# Mutational analysis of a minibinder against a hydrogenase maturation protease

The target is a hydrogenase maturation protease from Candidatus Kryptonia.

Target sequence: MKGNREKNFLIVGVGNVFRGDDAVGILIARFLKRCFKENVKIIGVETSFDELIQFFGDYDLIIFIDAIKSGEKPGKIYRLKFGVDKIPAQLEFFSTHSVGLIEYIEIAKALGKLPKELIIYGIVGKDFDVGSSISSEVRVSCKEIIREILSEIGA

Starting binder sequence: MSREEFEDFIRELLRNRRIPRAFANMTKEDLIELIRFFFPDPESDEELLEIAKFIKELAKKKQ

Predicted starting complex, target first:
């Protein structure tokens, strides 16, 4: 017989709402938070993960959503399963000071605090200038990310 | 994105099990913010309100 217990999910939108496409993770998280009140915890992170790391292991699945910088076409979507997929070195994820998203996840791993499954959605941004709005390419990608997340959590 | 394309996306979202109840229960302000995120260039405030009403009514039917 299959496992029947309900999974608990954490969705973390990462970024800075004042810097163009860097807002995308936070905005997707806000959308999803309006859609779900139960069984899915949804937060936005603009500064650091310091207090959150100790709880990563409490979840069956954590999904991070982050704008990334690369030389690739704006709007390109990466779906990376941590510990399974190789994370391309050229991708620049969210970072505050000297500690970035991937480094926080590696710290959680070193502490034995990883969830059972961890997925990172990276969206290649176009414009990260202060005061810029989300670019059209990234906005189209939001629709695809939302579709995929709804599928992941069985909505 | 055209209005027709946006409305098709909304119909797609409403096929998900939990989305109809969520949209039916959204405040007007939340719904307008959702519309502006995906469809930033309505022709008028009246069009924006028409779209919001469409989404709310459709969500209630599918609830």
């Amino acid at each position: 017989m299959k496992g029947n217990r309900e999974k608990n999910f954490l969705i973390v939108g990462v970024g800075n709402v004042f810097r163009g496409d860097d807002a995308v993770g936070i905005l997707i998280a806000r959308f999803l938070k309006r859609c779900f009140k139960e069984n899915v915890k949804i937060i936005g992170v603009e500064t650091s993960f310091d207090e959150l790391i100790q709880f990563f292991g409490d979840y069956d699945l954590i999904i991070f959503i982050d704008a990334i910088k690369s030389g690739e076409k704006p709007g390109k979507i990466y779906r990376l399963k941590f510990g399974v997929d190789k994370i391309p070195a050229q991708l620049e994820f969210f970072s505050t000071h000297s500690v970035g998203l991937i480094e926080y996840i590696e710290i959680a791993k070193a502490l034995g605090k990883l969830p059972k499954e961890l997925i990172i959605y990276g969206i290649v941004g176009k414009d990260f200038d202060v005061g810029s709005s989300i670019s059209s390419e990234v906005r189209v990608s939001c629709k695809e990310i939302i579709r995929e997340i709804l599928s992941e959590i069985g909505a | 994105m055209s209005r027709e394309e946006f409305e098709d996306f909304i119909r797609e979202l409403l096929r998900n099990r939990r989305i109809p109840r969520a949209f039916a229960n959204m405040t007007k302000e939340d719904l307008i913010e959702l519309i502006r995120f995906f469809f930033p260039d309505p022709e008028s405030d009246e069009e924006l309100l028409e779209i919001a009403k469409f989404i709310k009514e459709l969500a209630k039917k599918k609830q």

All structures and binding effects described here are computed predictions, and none is an experimental observation.

## 1. Binder positions 9 and 37

Phe9Lys + Phe37Leu scores far below the starting design, which remains the incumbent. Originally, Phe9 in the binder's first helix lies against target Lys143 and Arg147, while Phe37 in its third helix covers target Leu27 and Cys142 and hydrogen-bonds through its backbone to Arg139. The variant has no reliably predicted binding mode. A lysine beside two basic residues may be repelled, and leucine offers less surface than a ring, but the two effects cannot be separated.

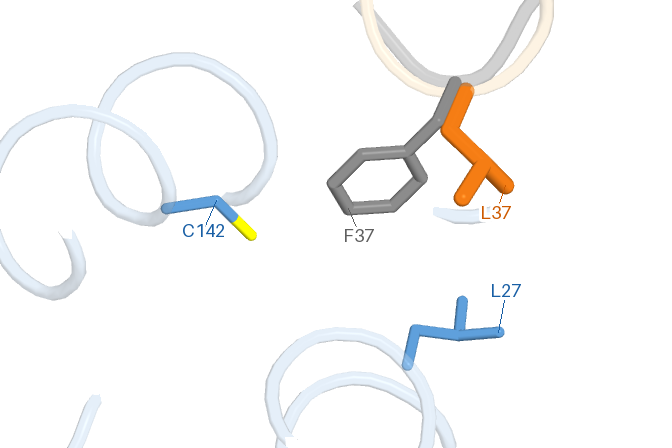
Phe37Leu, overlaid on the earlier design's pose, with the old side chain in gray, the new one in orange and target Leu27 and Cys142 in blue. The close-ups each come from a single predicted structure, whose polar contacts are dashed; the description keeps to bonds found in a majority of the models.

## 2. Binder position 38

With Phe38Leu, the modelled interaction becomes much stronger, and this variant is the new incumbent. Phenylalanine at this third-helix position touches target Phe31, Lys143 and Ile146, whereas leucine keeps only Phe31. Its neighbour, binder Phe37, now reaches target Ile28 and Phe31, and binder Arg18 gains a backbone hydrogen bond with target Ala155, although binder Phe23 loses Phe31. The smaller side chain may let the helix settle more closely against the target.

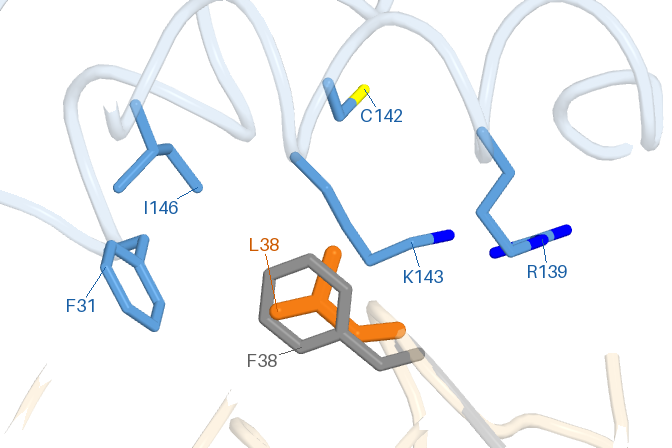
Phe38Leu with target Phe31, Arg139, Cys142, Lys143 and Ile146.

## 3. Binder positions 22 and 40

Ala22Asn + Pro40Gly scores far below the incumbent and is discarded. Ala22, in the second helix, rests on target Cys35, and Pro40, in a loop, rests on target Arg139. One mutation introduces a larger, polar group and the other frees the backbone. The variant cannot be placed on the target with confidence, so there are no new contacts to explain the decline.

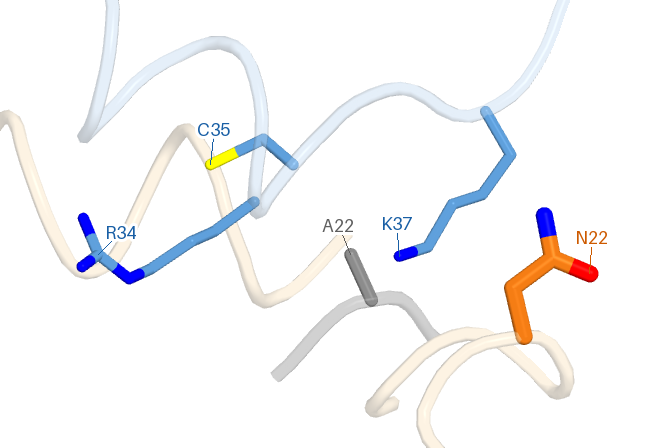
Ala22Asn, overlaid on the earlier design's pose, with target Arg34, Cys35 and Lys37.

## 4. Binder positions 30, 34 and 38

Asp30Glu + Leu34Met + Leu38Phe weakens the modelled interaction and is not kept. Glu30 only grazes target Arg34, with which Asp30 forms a salt bridge, while Met34 meets target Phe31 as leucine does. Phe38 recovers its former contacts, but binder Phe37 loses target Ile28 and Phe31. Undoing the gain of variant 2 is a plausible cause, though the other mutations may contribute.

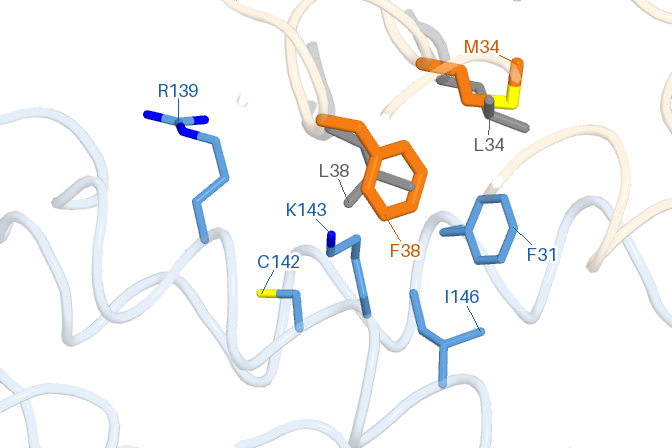
Leu38Phe and Leu34Met with target Phe31, Cys142, Lys143 and Ile146.

## 5. Binder positions 9, 12 and 18

Under Phe9Gln + Glu12Met + Arg18Asn, the modelled interaction is far weaker, and the incumbent stands. In the incumbent, Phe9 lies across target Lys143, Ile146 and Arg147, Glu12 pairs with the charge of Arg147, and Arg18 touches target Phe36 and bonds to the Ala155 backbone. No dependable pose emerges for the variant. Removing both a ring and an acid probably leaves the first helix with little hold on the target.

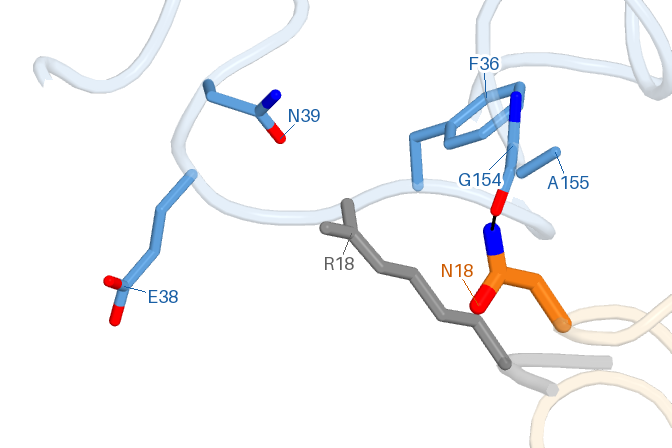
Arg18Asn with target Phe36, Glu38, Asn39, Gly154 and Ala155.

## 6. Binder position 34

Leu34Met alone scores below the incumbent and is dropped. Both side chains sit against target Phe31, and the variant even adds contacts from binder Phe23 to Phe31 and from binder Phe37 to target Ile134. The contacts do not account for this result.

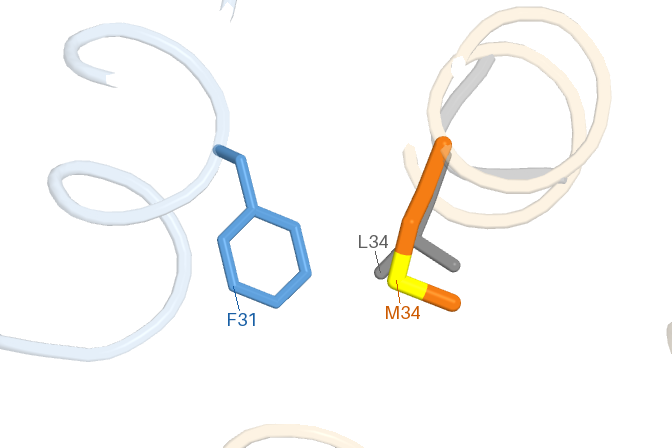
Leu34Met with target Phe31.

## 7. Binder positions 13, 20 and 22

Leu13Ile + Pro20Ala + Ala22Asn scores above the incumbent and replaces it. Leu13, in the first helix, only brushes the target, but Ile13 sits firmly against target Phe31 and Leu150. Asn22 exchanges alanine's nonpolar contact with target Cys35 for a hydrogen bond to that residue's backbone, and also lies against target Lys37. Position 20 makes no lasting contact as either residue.

Elsewhere, binder Glu33 gains a salt bridge to target Arg30, and binder Asn16 takes over from Arg17 and Arg18 in bonding to the target's Ala155 backbone. Better hydrophobic fit and the new polar contacts could each help, and no single mutation can be credited.

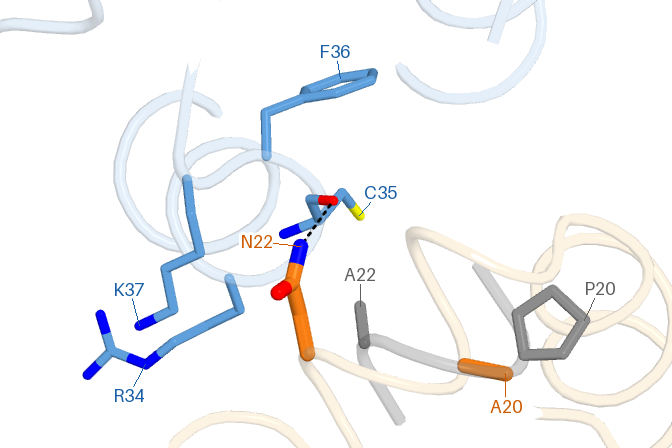
Ala22Asn and Pro20Ala with target Arg34, Cys35, Phe36 and Lys37.

## 8. Binder positions 26 and 40

Met26Leu + Pro40Gly strengthens the modelled interaction, and both mutations enter the incumbent. In the loop before the third helix, Leu26 leans on target Arg34 as methionine does. Gly40 gives up most of proline's contact with target Arg139, but nearby binder Leu38 gains Ile146 and a backbone hydrogen bond to Lys143 on the target. A freer loop may let the helix end seat better, although Leu26 could also be responsible.

The incumbent now contains both mutations of variant 3, so their effect appears to depend on the surrounding sequence.

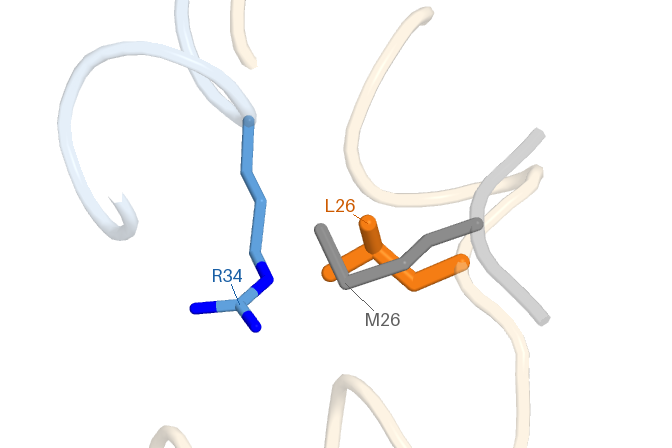
Met26Leu with target Arg34.

## 9. Binder positions 30 and 38

Asp30His + Leu38Ser falls far below the incumbent and is set aside. His30 still touches target Arg34 but forms no salt bridge. Ser38 keeps target Phe31, loses Lys143 and Ile146, and shifts its backbone hydrogen bond to Arg139. Binder Ile13 and Phe23 also lose Phe31. A small polar residue probably fills this hydrophobic site poorly, though its cost is not isolated from that of the histidine.

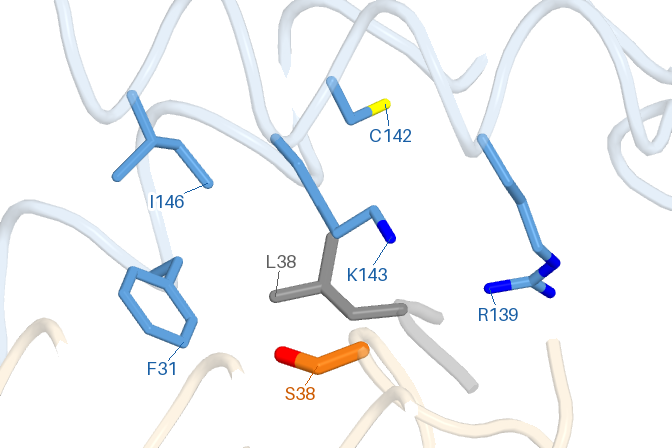
Leu38Ser with target Phe31, Arg139, Cys142, Lys143 and Ile146.

## 10. Binder position 9

Phe9Ile makes the modelled interaction much weaker, leaving the incumbent in place. Isoleucine still meets target Lys143 and Arg147 but no longer reaches Ile146. Hydrophobicity alone is therefore not enough here. The broad, flat ring probably spans the aliphatic stems of the basic residues and the adjacent Ile146 in a way that a short, branched side chain cannot.

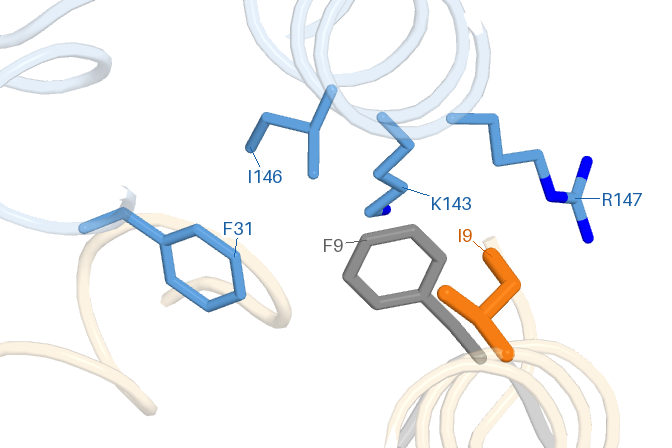
Phe9Ile with target Phe31, Lys143, Ile146 and Arg147.

## 11. Binder positions 26, 30 and 38

Leu26Val + Asp30Tyr + Leu38Tyr scores well below the incumbent, a large drop, and is rejected. Val26 and Tyr30 both touch target Arg34, but the salt bridge from position 30 is gone. Tyr38 hydrogen-bonds to the backbone of target Leu27 and contacts Phe31, Cys142 and Ile146, while losing Lys143. Binder Asn22 loses its bond to target Cys35, and binder Arg18 approaches the like charge of target Lys37. The added bulk may shift the whole binder, though no mutation is tested separately.

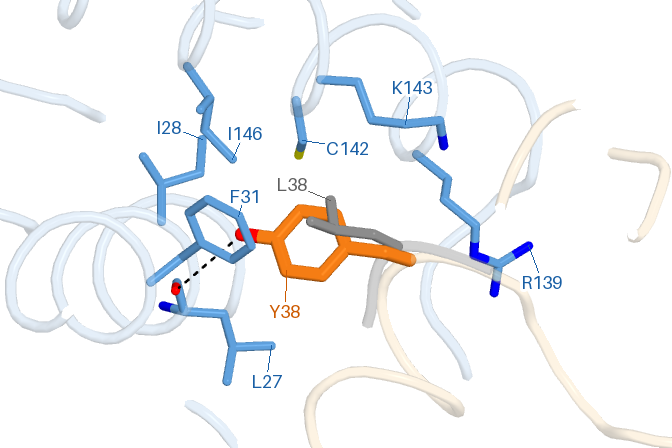
Leu38Tyr with target Leu27, Phe31, Cys142, Lys143 and Ile146.

## 12. Binder position 34

Leu34Met, now in the background of variant 8, scores about level with the incumbent and is not adopted. Methionine preserves the contact with target Phe31, while binder Ile13 loses target Leu150. Together with variant 6, this suggests that methionine can be tolerated but offers no advantage over leucine.

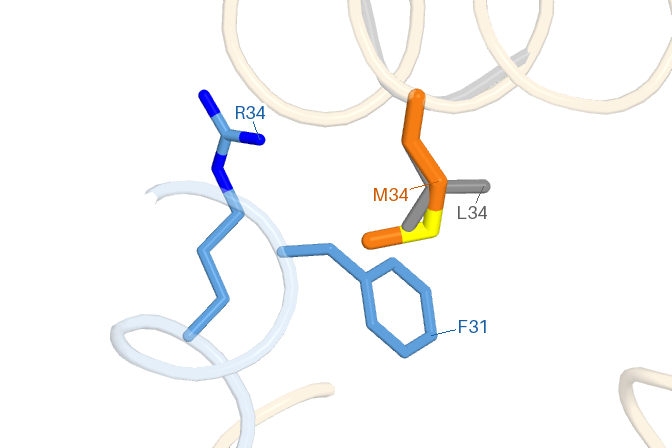
Leu34Met with target Phe31 and Arg34.

## 13. Binder positions 9 and 30

For Phe9Glu + Asp30Gln, the modelled interaction is far weaker, so neither mutation is retained. The variant gives up the ring on target Lys143, Ile146 and Arg147 and the charge facing target Arg34, and its placement is uncertain. Glutamate might seem suited to basic neighbours, but variant 10 suggests that the shape and nonpolar surface of phenylalanine are what this site needs.

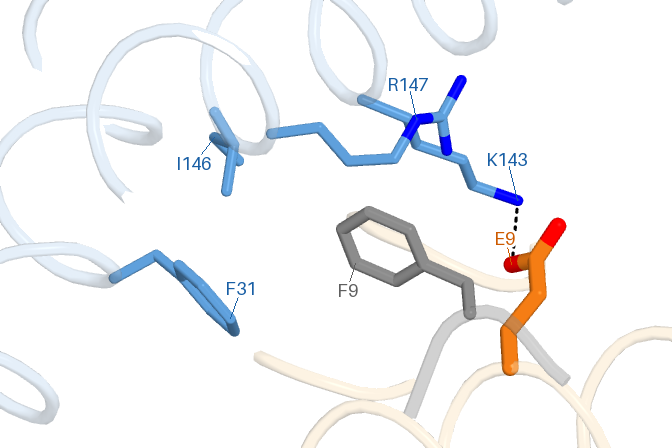
Phe9Glu with target Phe31, Lys143, Ile146 and Arg147.

## 14. Binder positions 12 and 18

Glu12Asp + Arg18Leu leaves the modelled interaction essentially unchanged, and the incumbent stays. The shorter Asp12 keeps the salt bridge to target Arg147 but no longer lies along that side chain. Leu18, in the second helix, rests on target Asn39, which arginine scarcely reaches. Both positions seem accommodating, unless a loss at one offsets a gain at the other.

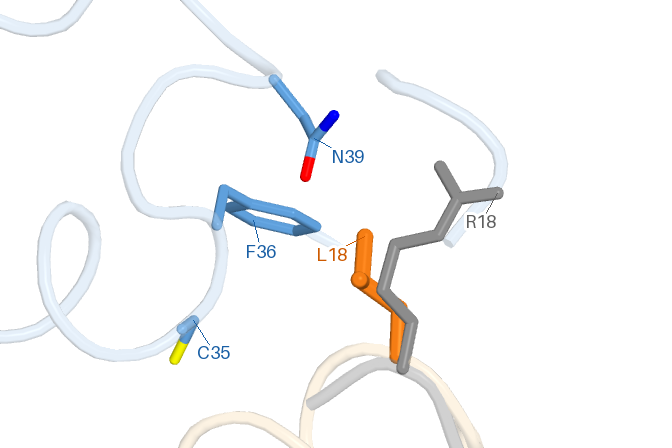
Arg18Leu with target Cys35, Phe36 and Asn39.

## 15. Binder position 37

Phe37Tyr scores far below the incumbent and is not carried forward. Tyrosine keeps target Leu27 and the backbone hydrogen bond to Arg139, but loses Ile28 and Cys142. Binder Leu38 also loses its backbone bond to target Lys143. The added hydroxyl finds no hydrogen-bond partner on the target and probably displaces the ring from a snug, nonpolar pocket.

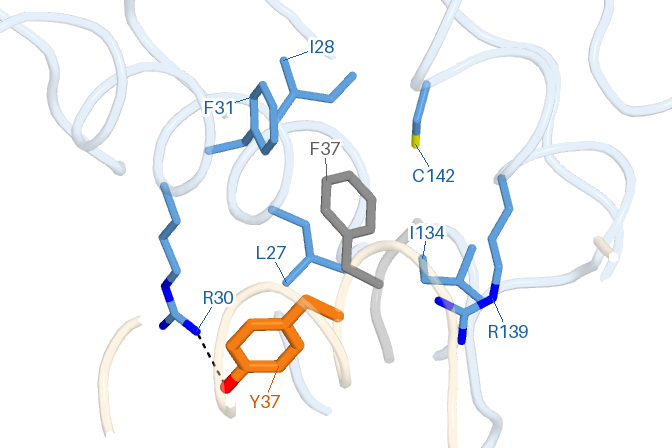
Phe37Tyr with target Leu27, Ile28, Phe31, Arg139 and Cys142.

## 16. Binder positions 9 and 23

Phe9Met + Phe23Asp greatly weakens the modelled interaction, and the incumbent is unchanged. Besides removing the ring at position 9, it replaces second-helix Phe23, which covers target Phe31, Arg34 and Cys35, with a small acid. No convincing complex is predicted. Burying a charge against Phe31 is likely to be costly, but the loss of Phe9 could be sufficient by itself.

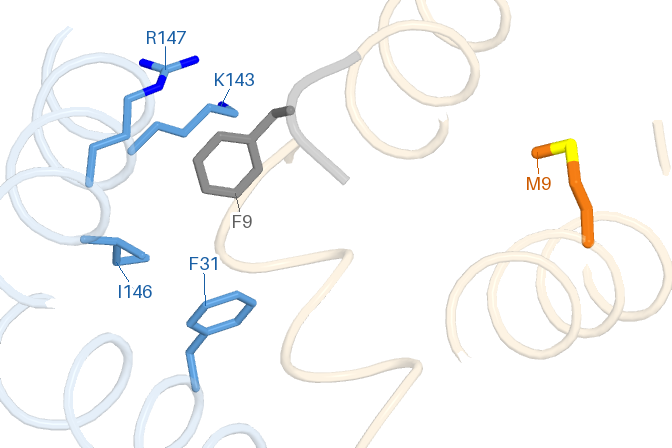
Phe9Met, overlaid on the earlier design's pose, with target Phe31, Lys143, Ile146 and Arg147.

## 17. Binder positions 9, 12 and 16

Phe9Ile + Glu12Val + Asn16His also scores far below the incumbent and is discarded. Valine cannot reproduce the salt bridge from Glu12 to target Arg147, while Asn16, in a loop, has only marginal contact with target Ala155 to lose. The variant's position on the target is unresolved. Since Phe9Ile alone causes a large drop, little can be inferred about its companions.

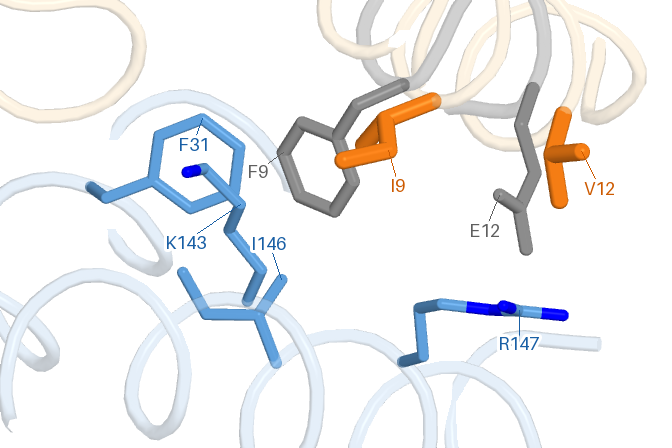
Phe9Ile and Glu12Val with target Phe31, Lys143, Ile146 and Arg147.

## 18. Binder position 30

With Asp30Glu, the variant scores about the same as the incumbent, which is retained. Glutamate lies against target Arg34 without forming aspartate's salt bridge, and binder Phe37 gains contact with target Phe31. That salt bridge thus appears dispensable when the charge is kept, perhaps because binder Glu33 also pairs with Arg34.

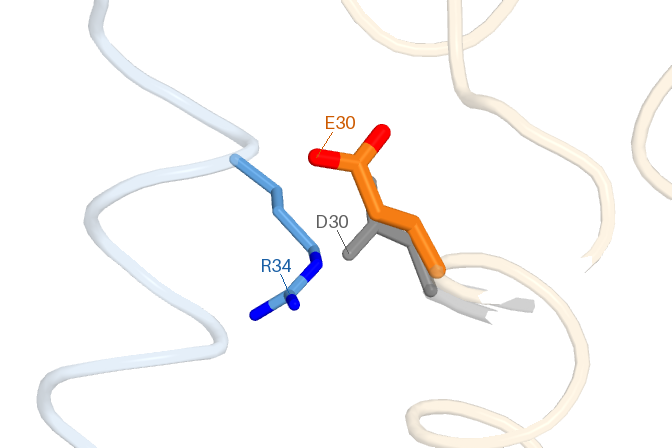
Asp30Glu with target Arg34.

## The final design and what the predictions favor

The best design is variant 8, which carries Leu13Ile + Pro20Ala + Ala22Asn + Met26Leu + Phe38Leu + Pro40Gly. It scores far above the starting design, and its interface is predicted with confidence.

Final binder sequence: MSREEFEDFIREILRNRRIARNFANLTKEDLIELIRFLFGDPESDEELLEIAKFIKELAKKKQ

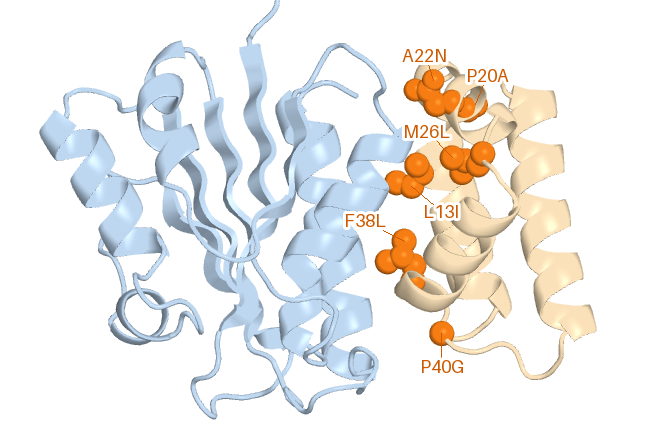
The final complex, with the target in pale blue, the binder in pale orange and the side chains that differ from the start as orange spheres.

The predictions favor closely fitted hydrophobic side chains on the target surface around Leu27, Ile28, Phe31, Ile146 and Leu150. The firmest evidence, from single mutations, is for phenylalanine at binder position 9, across target Lys143, Ile146 and Arg147; phenylalanine at 37, against target Leu27, Ile28 and Cys142; and leucine rather than phenylalanine at 38, beside target Phe31. Binder Ile13, Phe23 and Leu34 complete the cover of Phe31, although the first two are changed only in combinations.

Around this core, the favored design places acids opposite the target's arginines: Glu12 faces Arg147, Asp30 faces Arg34, and Glu33 reaches both Arg30 and Arg34. Either acid appears acceptable at 12 and 30. Binder Asn22, bonded to the target's Cys35 backbone, belongs to a beneficial set of mutations, as do Leu26 and Gly40, but their individual value is unknown.

The predictions argue against replacing Phe9, even with another hydrophobic residue, and against adding a hydroxyl at 37 or an aromatic ring at 38. With less certainty, they also disfavor small polar residues at 23 and 38 and the removal of the negative charges at 12 and 30.